# Designing a minibinder for jasmonate O-methyltransferase

The target is jasmonate O-methyltransferase from lamiids.

Target sequence: MYTKLRPRTVSIADLGCSSGTNAFGAVSGIMKAIDCVRKKLRLQSPEYNIYLNDLPGNDFNAIFGSWPQHLQDLKKEMGEGFDGECFCNGVPGSFYERLFPTNSLHFVHSSYSLMWLSQVPRGAEENKRNIYLAPNTPPCVVKAYYEQFERDFETFLKCRAKELVTGGAMVLTILGRISEDPCSREGCHIWELLGLALSDLVEQVFLK

Starting binder, 69 residues: GSVTITIFFIKDDDGKLKFPVKVKDDDDDDDVEYFDPENGTLVKDPPVATLNEEKLRRLLRFLRQFLFF

The two are predicted to dock like this:
Amino acid sequence: MYTKLRPRTVSIADLGCSSGTNAFGAVSGIMKAIDCVRKKLRLQSPEYNIYLNDLPGNDFNAIFGSWPQHLQDLKKEMGEGFDGECFCNGVPGSFYERLFPTNSLHFVHSSYSLMWLSQVPRGAEENKRNIYLAPNTPPCVVKAYYEQFERDFETFLKCRAKELVTGGAMVLTILGRISEDPCSREGCHIWELLGLALSDLVEQVFLK
Amino acid sequence: GSVTITIFFIKDDDGKLKFPVKVKDDDDDDDVEYFDPENGTLVKDPPVATLNEEKLRRLLRFLRQFLFF
């Protein structure tokens, strides 16, 4: 991706960055990958705009306080050829809304954040926003959470598609599971029948 | 077991997202498959497809199997 664009300024966003000790991990990994490629192509190091997004309640001051040392450590690790300026920015807001100008980002990353819904589904009394429901959750509640996830995922993609440059890339990571207890729950039998009845061939292959 | 689902998007010249979806079994690093939105199947070689409403619905149905029980 970087090799096709060759921008002088590379804008990288991490959505749902939190504030822990590894808050810079994703953006640093992307910068390292770009630096590896630009060295092989014998190109100058670009400047970097780093955007760290989370909800406004996130401890951005912890992030800002630790950035100068992190940048110093990164420069030592990368070596003398890594000489482009790096600019760190906090971006408070929901990633279910627009966060960046149109055609402004080269790389977007989000790990383990899309399981958090924009809102608790209407009619759900659990008052929680993540999609990992208890095993005995009524099917109507499970369906409400899935439909909210559908709307949120579509909204997320529409916003990011506007904000990515042409040729820009996005990497999303979601933790899921394979059914691990096929014989102990009555829902398991119904689930297997529904999987086999789905016209999508993936579910039939997945359920073997 | 658990799986890590990694979704890659690239914005094309028409402003549309292209994707492969990588599915990795966390218990087996060599068991990597990709969702093919044209056929709705898992394949060993990463396909490239342009996201539209139908392919988005297929992707969402695919994700349902891993996220919602």

All structures and outcomes here are computed predictions for the interface, not measurements.

## F9V and F68I

Binder F9, in the first strand, lies against target L157, M170 and L172. Binder F68, in the terminal loop, reaches target I131, V142, Y145, Y146 and F149. With both mutations, the binder is predicted to hold the target less firmly than the template, the best design so far, which here is the starting one.

V9 retains only target M170, including their backbone hydrogen bond, while I68 finds no lasting partner and the pose shifts. The smaller side chains probably cannot fill the space the rings occupied, though either could be responsible. Neither is kept.

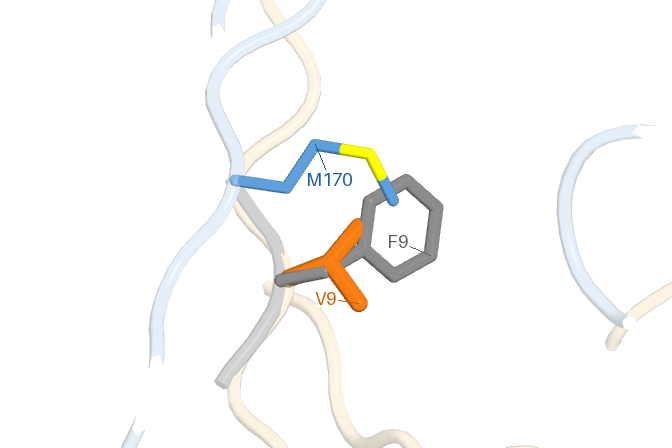
F9V beside target M170, with the old side chain in gray, the new one in orange and target residues in blue. These views use one predicted model apiece and draw its polar contacts as dashes; the discussion ignores those that don't recur across predictions.

## L59I and F69L

L59, in the binder's helix, touches target F153, and the terminal F69 rests against target R177 and S179. If we introduce L59I and F69L, we see steady predicted binding.

I59 loses its contact, and L69 keeps only target R177. The lost contacts appear to contribute little. The template stays.

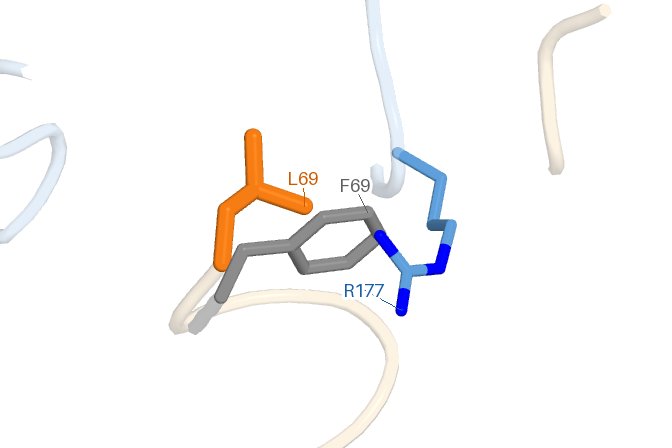
F69L beside target R177.

## I10F and L63Y

Consider I10F and L63Y, which replace a binder strand residue touching target G167 and a helix residue lying against target F149 and F153. The pair is predicted to hurt binding.

No reliable pose emerges, so the new contacts are unknown. A bulky ring may fit poorly at either site. Both mutations are dropped.

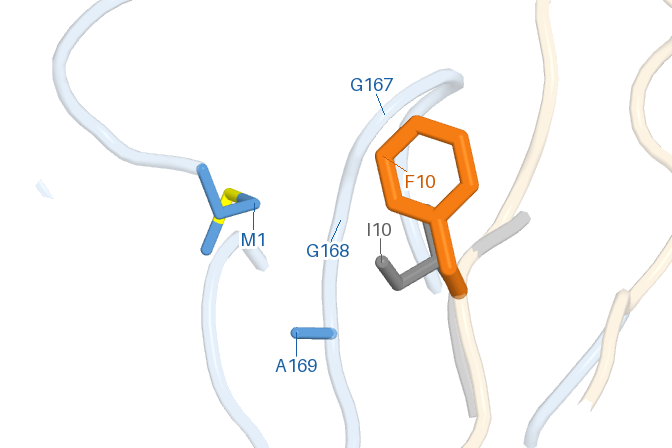
I10F, overlaid on the earlier design's pose, near target G167, G168 and A169.

## D25E and R64M

D25, in the binder's second strand, only grazes target I178, while R64 in the helix leans on target Y146. The modeled complex suggests that D25E and R64M together leave binding unchanged.

The longer E25 settles against target I178, and M64 touches target Y146 and F149. The pose shifts, however, and binder L60 loses its backbone hydrogen bond to target Y146. Gains and losses may cancel, and the template stays.

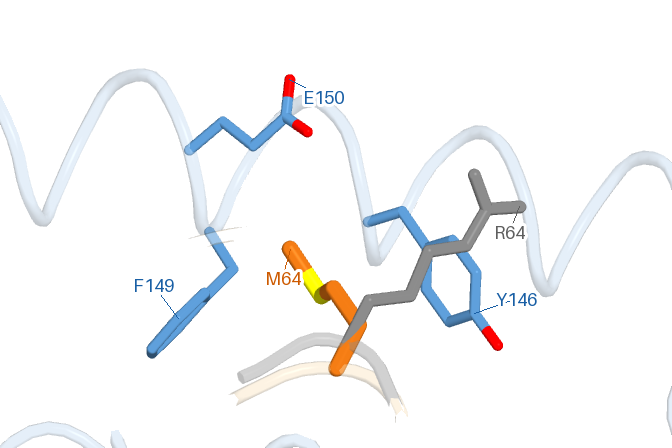
R64M with target Y146, F149 and E150.

## D26N

Binder D26 sits in a loop and brushes target L175. With D26N, the predicted affinity is unaltered.

N26 makes only glancing contact with target L175 and E186, so the charge here seems to matter little in this template. The mutation is not adopted.

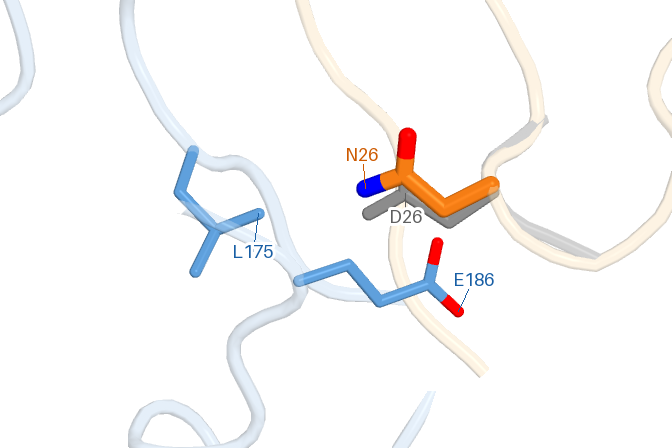
D26N near target L175 and E186.

## S2G and I10E

Binder S2, in the opening loop, skims target L175, G176 and R177, and binder I10 touches target G167. Put simply, S2G and I10E are expected to make the binder stick more tightly.

E10 still touches target G167, while G2 grazes target I178 and S179. Binder G1 and V3 give up contacts, but the other end gains some: the Q65 backbone hydrogen-bonds to target R177, and F69 reaches target A134 and P135. Glycine's flexibility may let the ends resettle, although neither mutation can be credited alone. This design becomes the template.

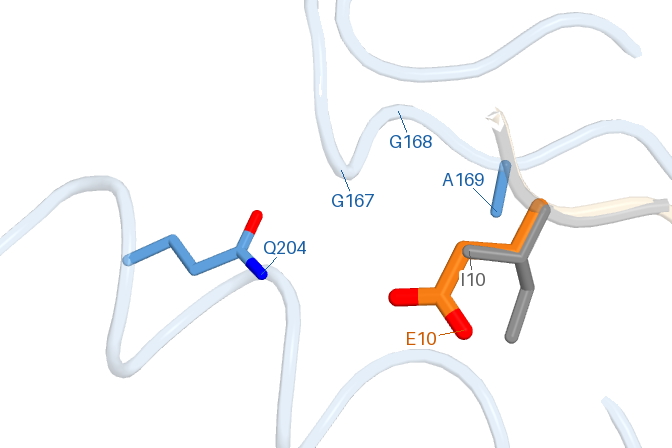
I10E with target G167, G168, A169 and Q204.

## P47V

P47 lies in a binder loop with no lasting target contact. With P47V, the binder is predicted to hold the target more firmly.

V47 is also out of contact, so the interface does not explain the gain. Removing proline's backbone constraint might help the binder's own fold. The mutation joins the template.

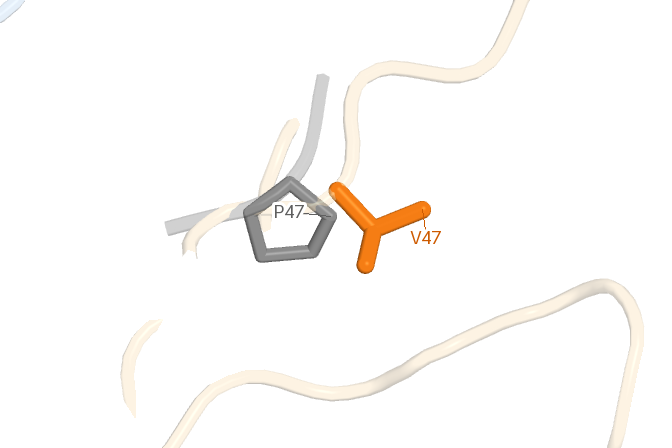
P47V, with no target residue close enough to show.

## K24Q

K24, in the binder's second strand, has no regular partner on the target. If we introduce K24Q, predicted binding holds steady.

Q24 finds no partner either, which probably makes the lost charge unimportant. The template keeps lysine.

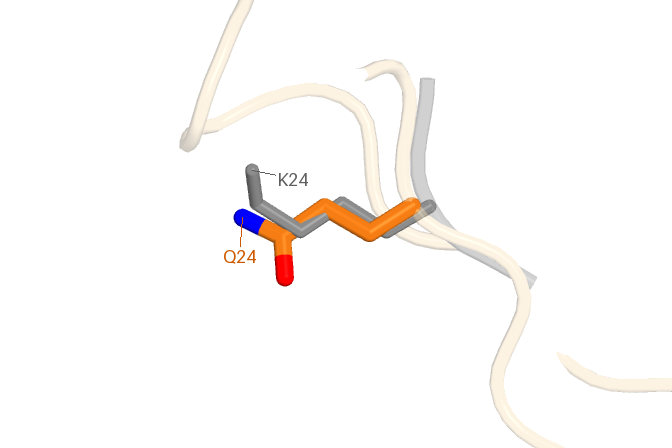
K24Q, with no target residue close enough to show.

## L63Q

Consider L63Q, at the binder helix position that meets target F149 and F153. It is predicted to hurt binding severely.

Q63 only brushes target F149, F153 and I174, and binder F68 loses target V142. A polar amide is probably a poor substitute for leucine against these aromatic rings. The earlier design containing L63Y also fared worse, consistent with a need for a nonpolar side chain of moderate size. Leucine stays.

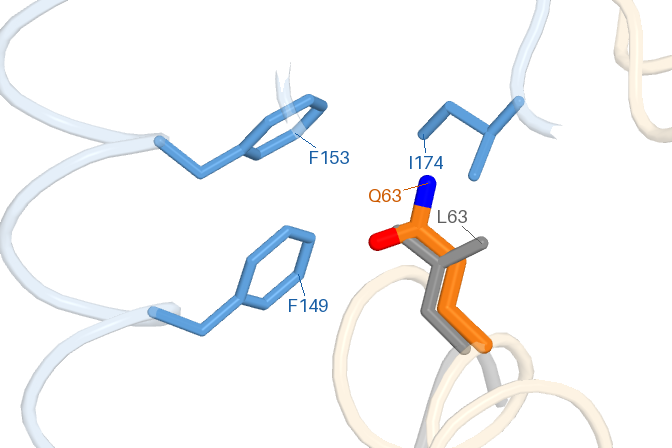
L63Q with target F149, F153 and I174.

## L17R and R64Y

L17, in the binder's second strand, touches target A161, and binder R64 leans on target Y146. The modeled complex suggests that L17R and R64Y loosen binding greatly.

Y64 contacts target V142 and Y146, but R17 loses its partner. Binder F9 exchanges target L157 and L172 for L164, and binder E10 leaves target G167. A long, charged side chain at 17 may disturb the nonpolar packing around F9, though the tyrosine could share the blame. Neither is kept.

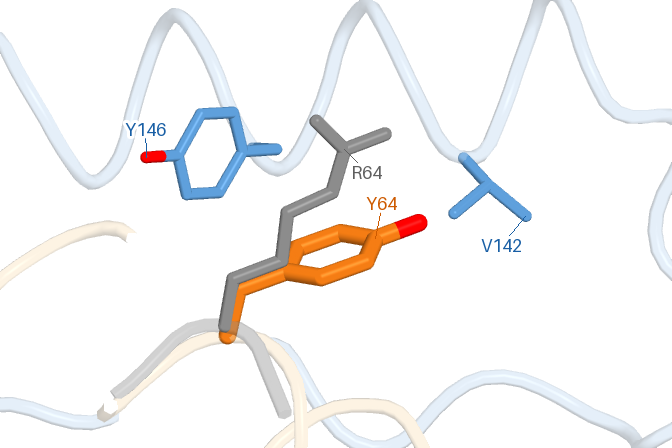
R64Y with target V142 and Y146.

## E53Y

E53, in the binder's helix, makes no sustained contact with the target. With E53Y, the predicted affinity is unaltered.

Y53 makes none either, so the added ring apparently has nothing to engage. The template stays.

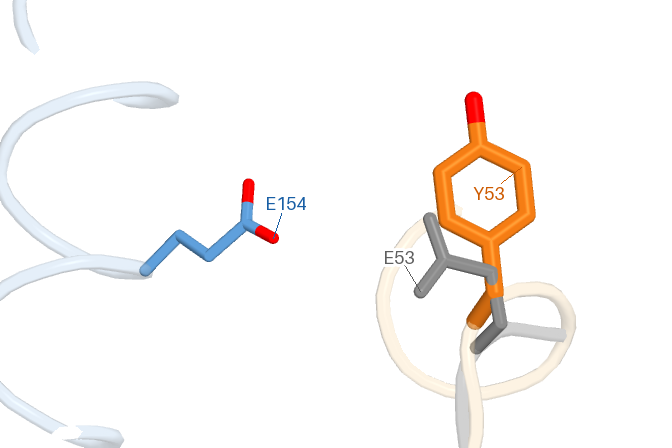
E53Y near target E154.

## T6S

T6, in the binder's first strand, lightly touches target V171, L172 and T173. Put simply, T6S is expected to make the binder stick less tightly.

S6 no longer reaches target V171, and binder D26 loses a hydrogen bond to target S179. Threonine's branched side chain favors a strand conformation, so its methyl group may matter more than its faint contacts suggest. Threonine stays.

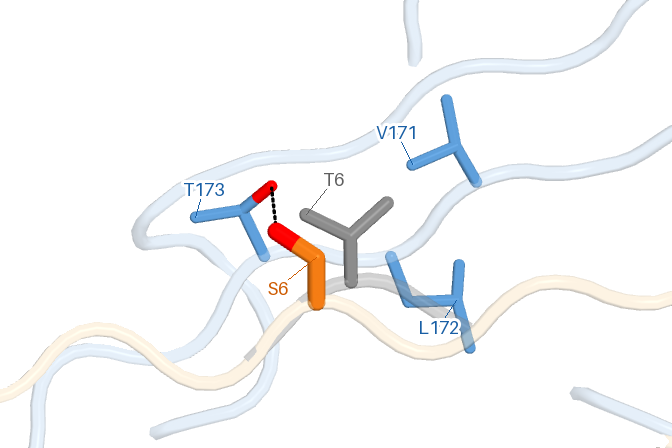
T6S with target V171, L172 and T173.

## F8Y and D26N

In the current template, binder F8 in the first strand lies against target V171 and L194, and binder D26 hydrogen-bonds to target S179. With F8Y and D26N, the binder is predicted to hold the target more firmly.

Y8 keeps target V171 and trades L194 for A197 and L201 on the same target helix. N26 gives up the hydrogen bond and merely grazes target L175, while binder V3 regains target G176. Since D26N alone was neutral on an earlier template, the tyrosine's reach is the likelier cause. Both mutations are carried forward.

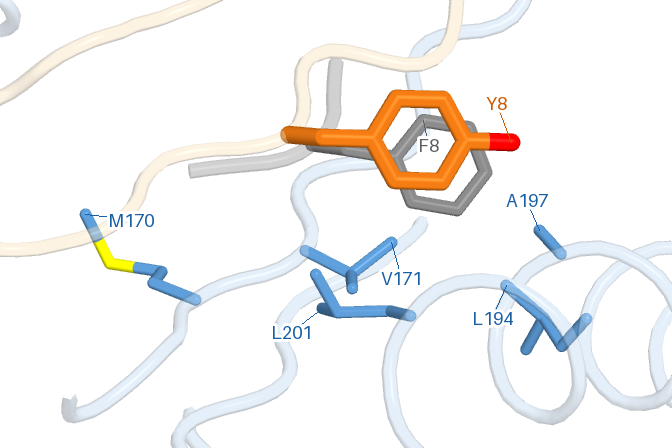
F8Y with target V171, L194, A197 and L201.

## L67M

L67, at the end of the binder's helix, nestles among target I131, F149 and I174. If we introduce L67M, we see looser predicted binding.

M67 touches the same residues, so the contacts offer no explanation. Branched leucine may fit more snugly than flexible methionine. The template keeps leucine.

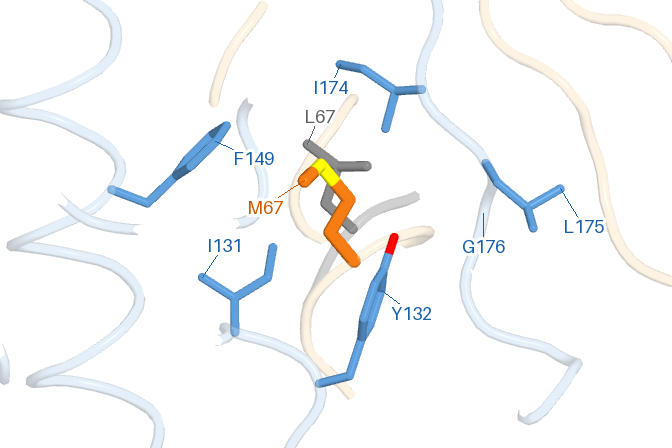
L67M with target I131, F149 and I174.

## Y8F and K55S

Consider Y8F and K55S. Binder Y8 contacts target V171, A197 and L201, whereas K55 in the binder's helix has no lasting partner. The pair is predicted to hurt binding.

F8 retains only target V171, and S55 stays out of contact. Losing the target helix supports a preference for tyrosine at 8, although serine might also weaken the binder's helix. Neither is kept.

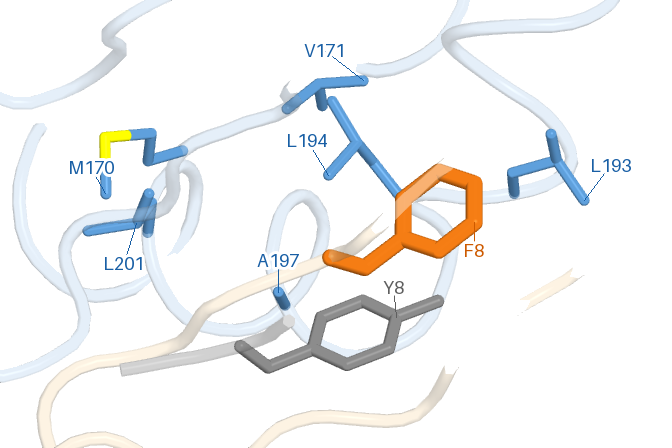
Y8F with target V171, A197 and L201.

## P20R

P20, in the binder's second strand, makes no persistent target contact. The modeled complex suggests that P20R tightens binding.

R20 hydrogen-bonds to target Q204. Binder T4 also gains target L193, and binder Y8 gains target D200. Arginine's length and hydrogen-bond donors probably suit this polar part of the target helix, and removing proline may regularize the strand. This design becomes the template.

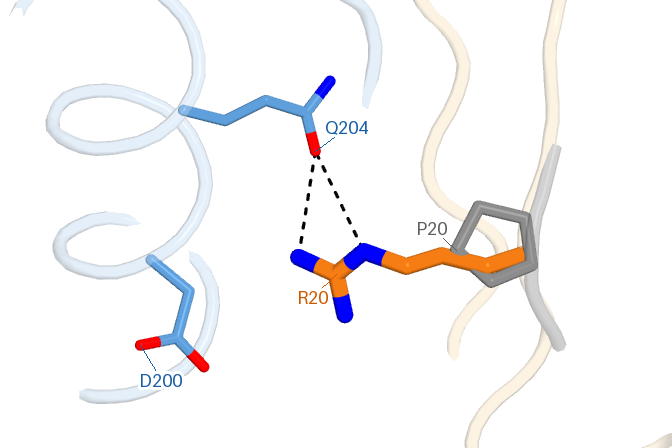
P20R with target D200 and Q204.

## I7L and L60N

Binder I7 pairs with target L172 through the backbone. Binder L60 lies against target F149, E150 and F153, and its backbone hydrogen-bonds to target Y146. With I7L and L60N, the predicted affinity is unaltered.

L7 keeps the pairing and adds side-chain contact with target L172 and I174, while N60 retains only target E150. Better packing on the strand may offset the loss on the helix. The template stays.

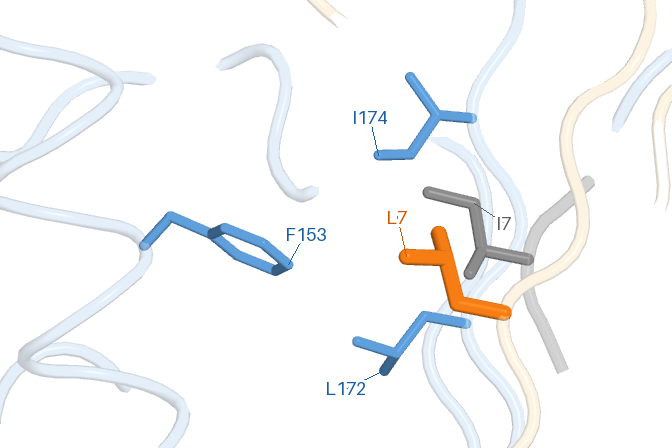
I7L with target F153, L172 and I174.

## E10N and L56A

Binder E10 now touches target G167, hydrogen-bonds to target Q204 and forms a salt bridge with target K208. L56, in the binder's helix, rests against target F153 and E154. Put simply, E10N and L56A are expected to leave the binder sticking just as before.

N10 hydrogen-bonds to the backbone of target G167 and G168. A56 loses contact, but binder L60 picks up target E154. These replacements may compensate for the losses. Neither mutation is adopted.

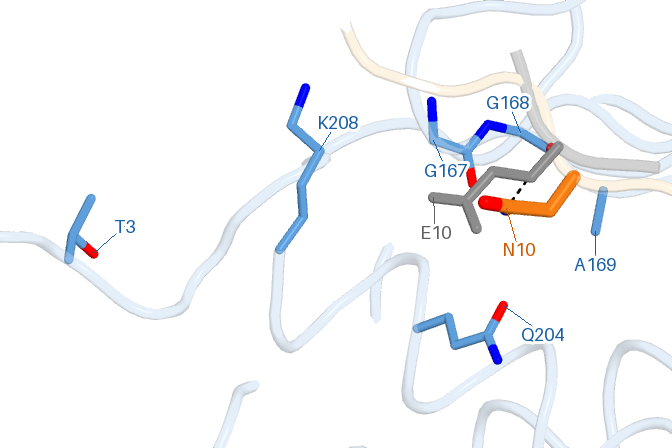
E10N with target G167, G168, Q204 and K208.

## The final design

The best design carries S2G, F8Y, I10E, P20R, D26N and P47V. It is predicted to bind far better than the starting binder, with a confidently modeled interface.

Final sequence: GGVTITIYFEKDDDGKLKFRVKVKDNDDDDDVEYFDPENGTLVKDPVVATLNEEKLRRLLRFLRQFLFF

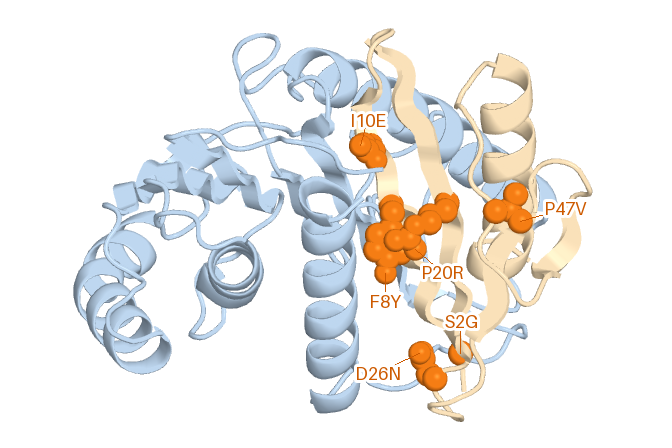
The final complex, with the target in pale blue, the binder in pale orange and side chains that differ from the start as orange spheres.

## What this target wants from a binder

The predictions favor a binder strand that pairs with the target's strand, through backbone hydrogen bonds from binder V3, I5, I7, F9 and K11. K11 also hydrogen-bonds to target N103 and the backbone of target A161 and L164. Along this binder strand, threonine is preferred to serine at 6, and tyrosine appears best at 8, where it reaches target A197.

They also favor nonpolar cover for the surface around target F149 and F153. Leucines at binder positions 63 and 67 have the clearest support. Binder F9, L17 and F68 look worth keeping, although each was changed only alongside another mutation. Binder positions 56, 59, 60 and 69 seem more tolerant, with the same caveat.

Near target Q204, the models favor polar side chains: arginine at binder position 20, and glutamate or possibly asparagine at 10. Away from the interface, valine is preferred to proline at binder position 47.

The predictions argue against glutamine at binder position 63 and methionine at 67. More tentatively, they discourage shrinking the rings at 9 and 68, placing arginine at 17, or adding rings at 10, 63 and 64.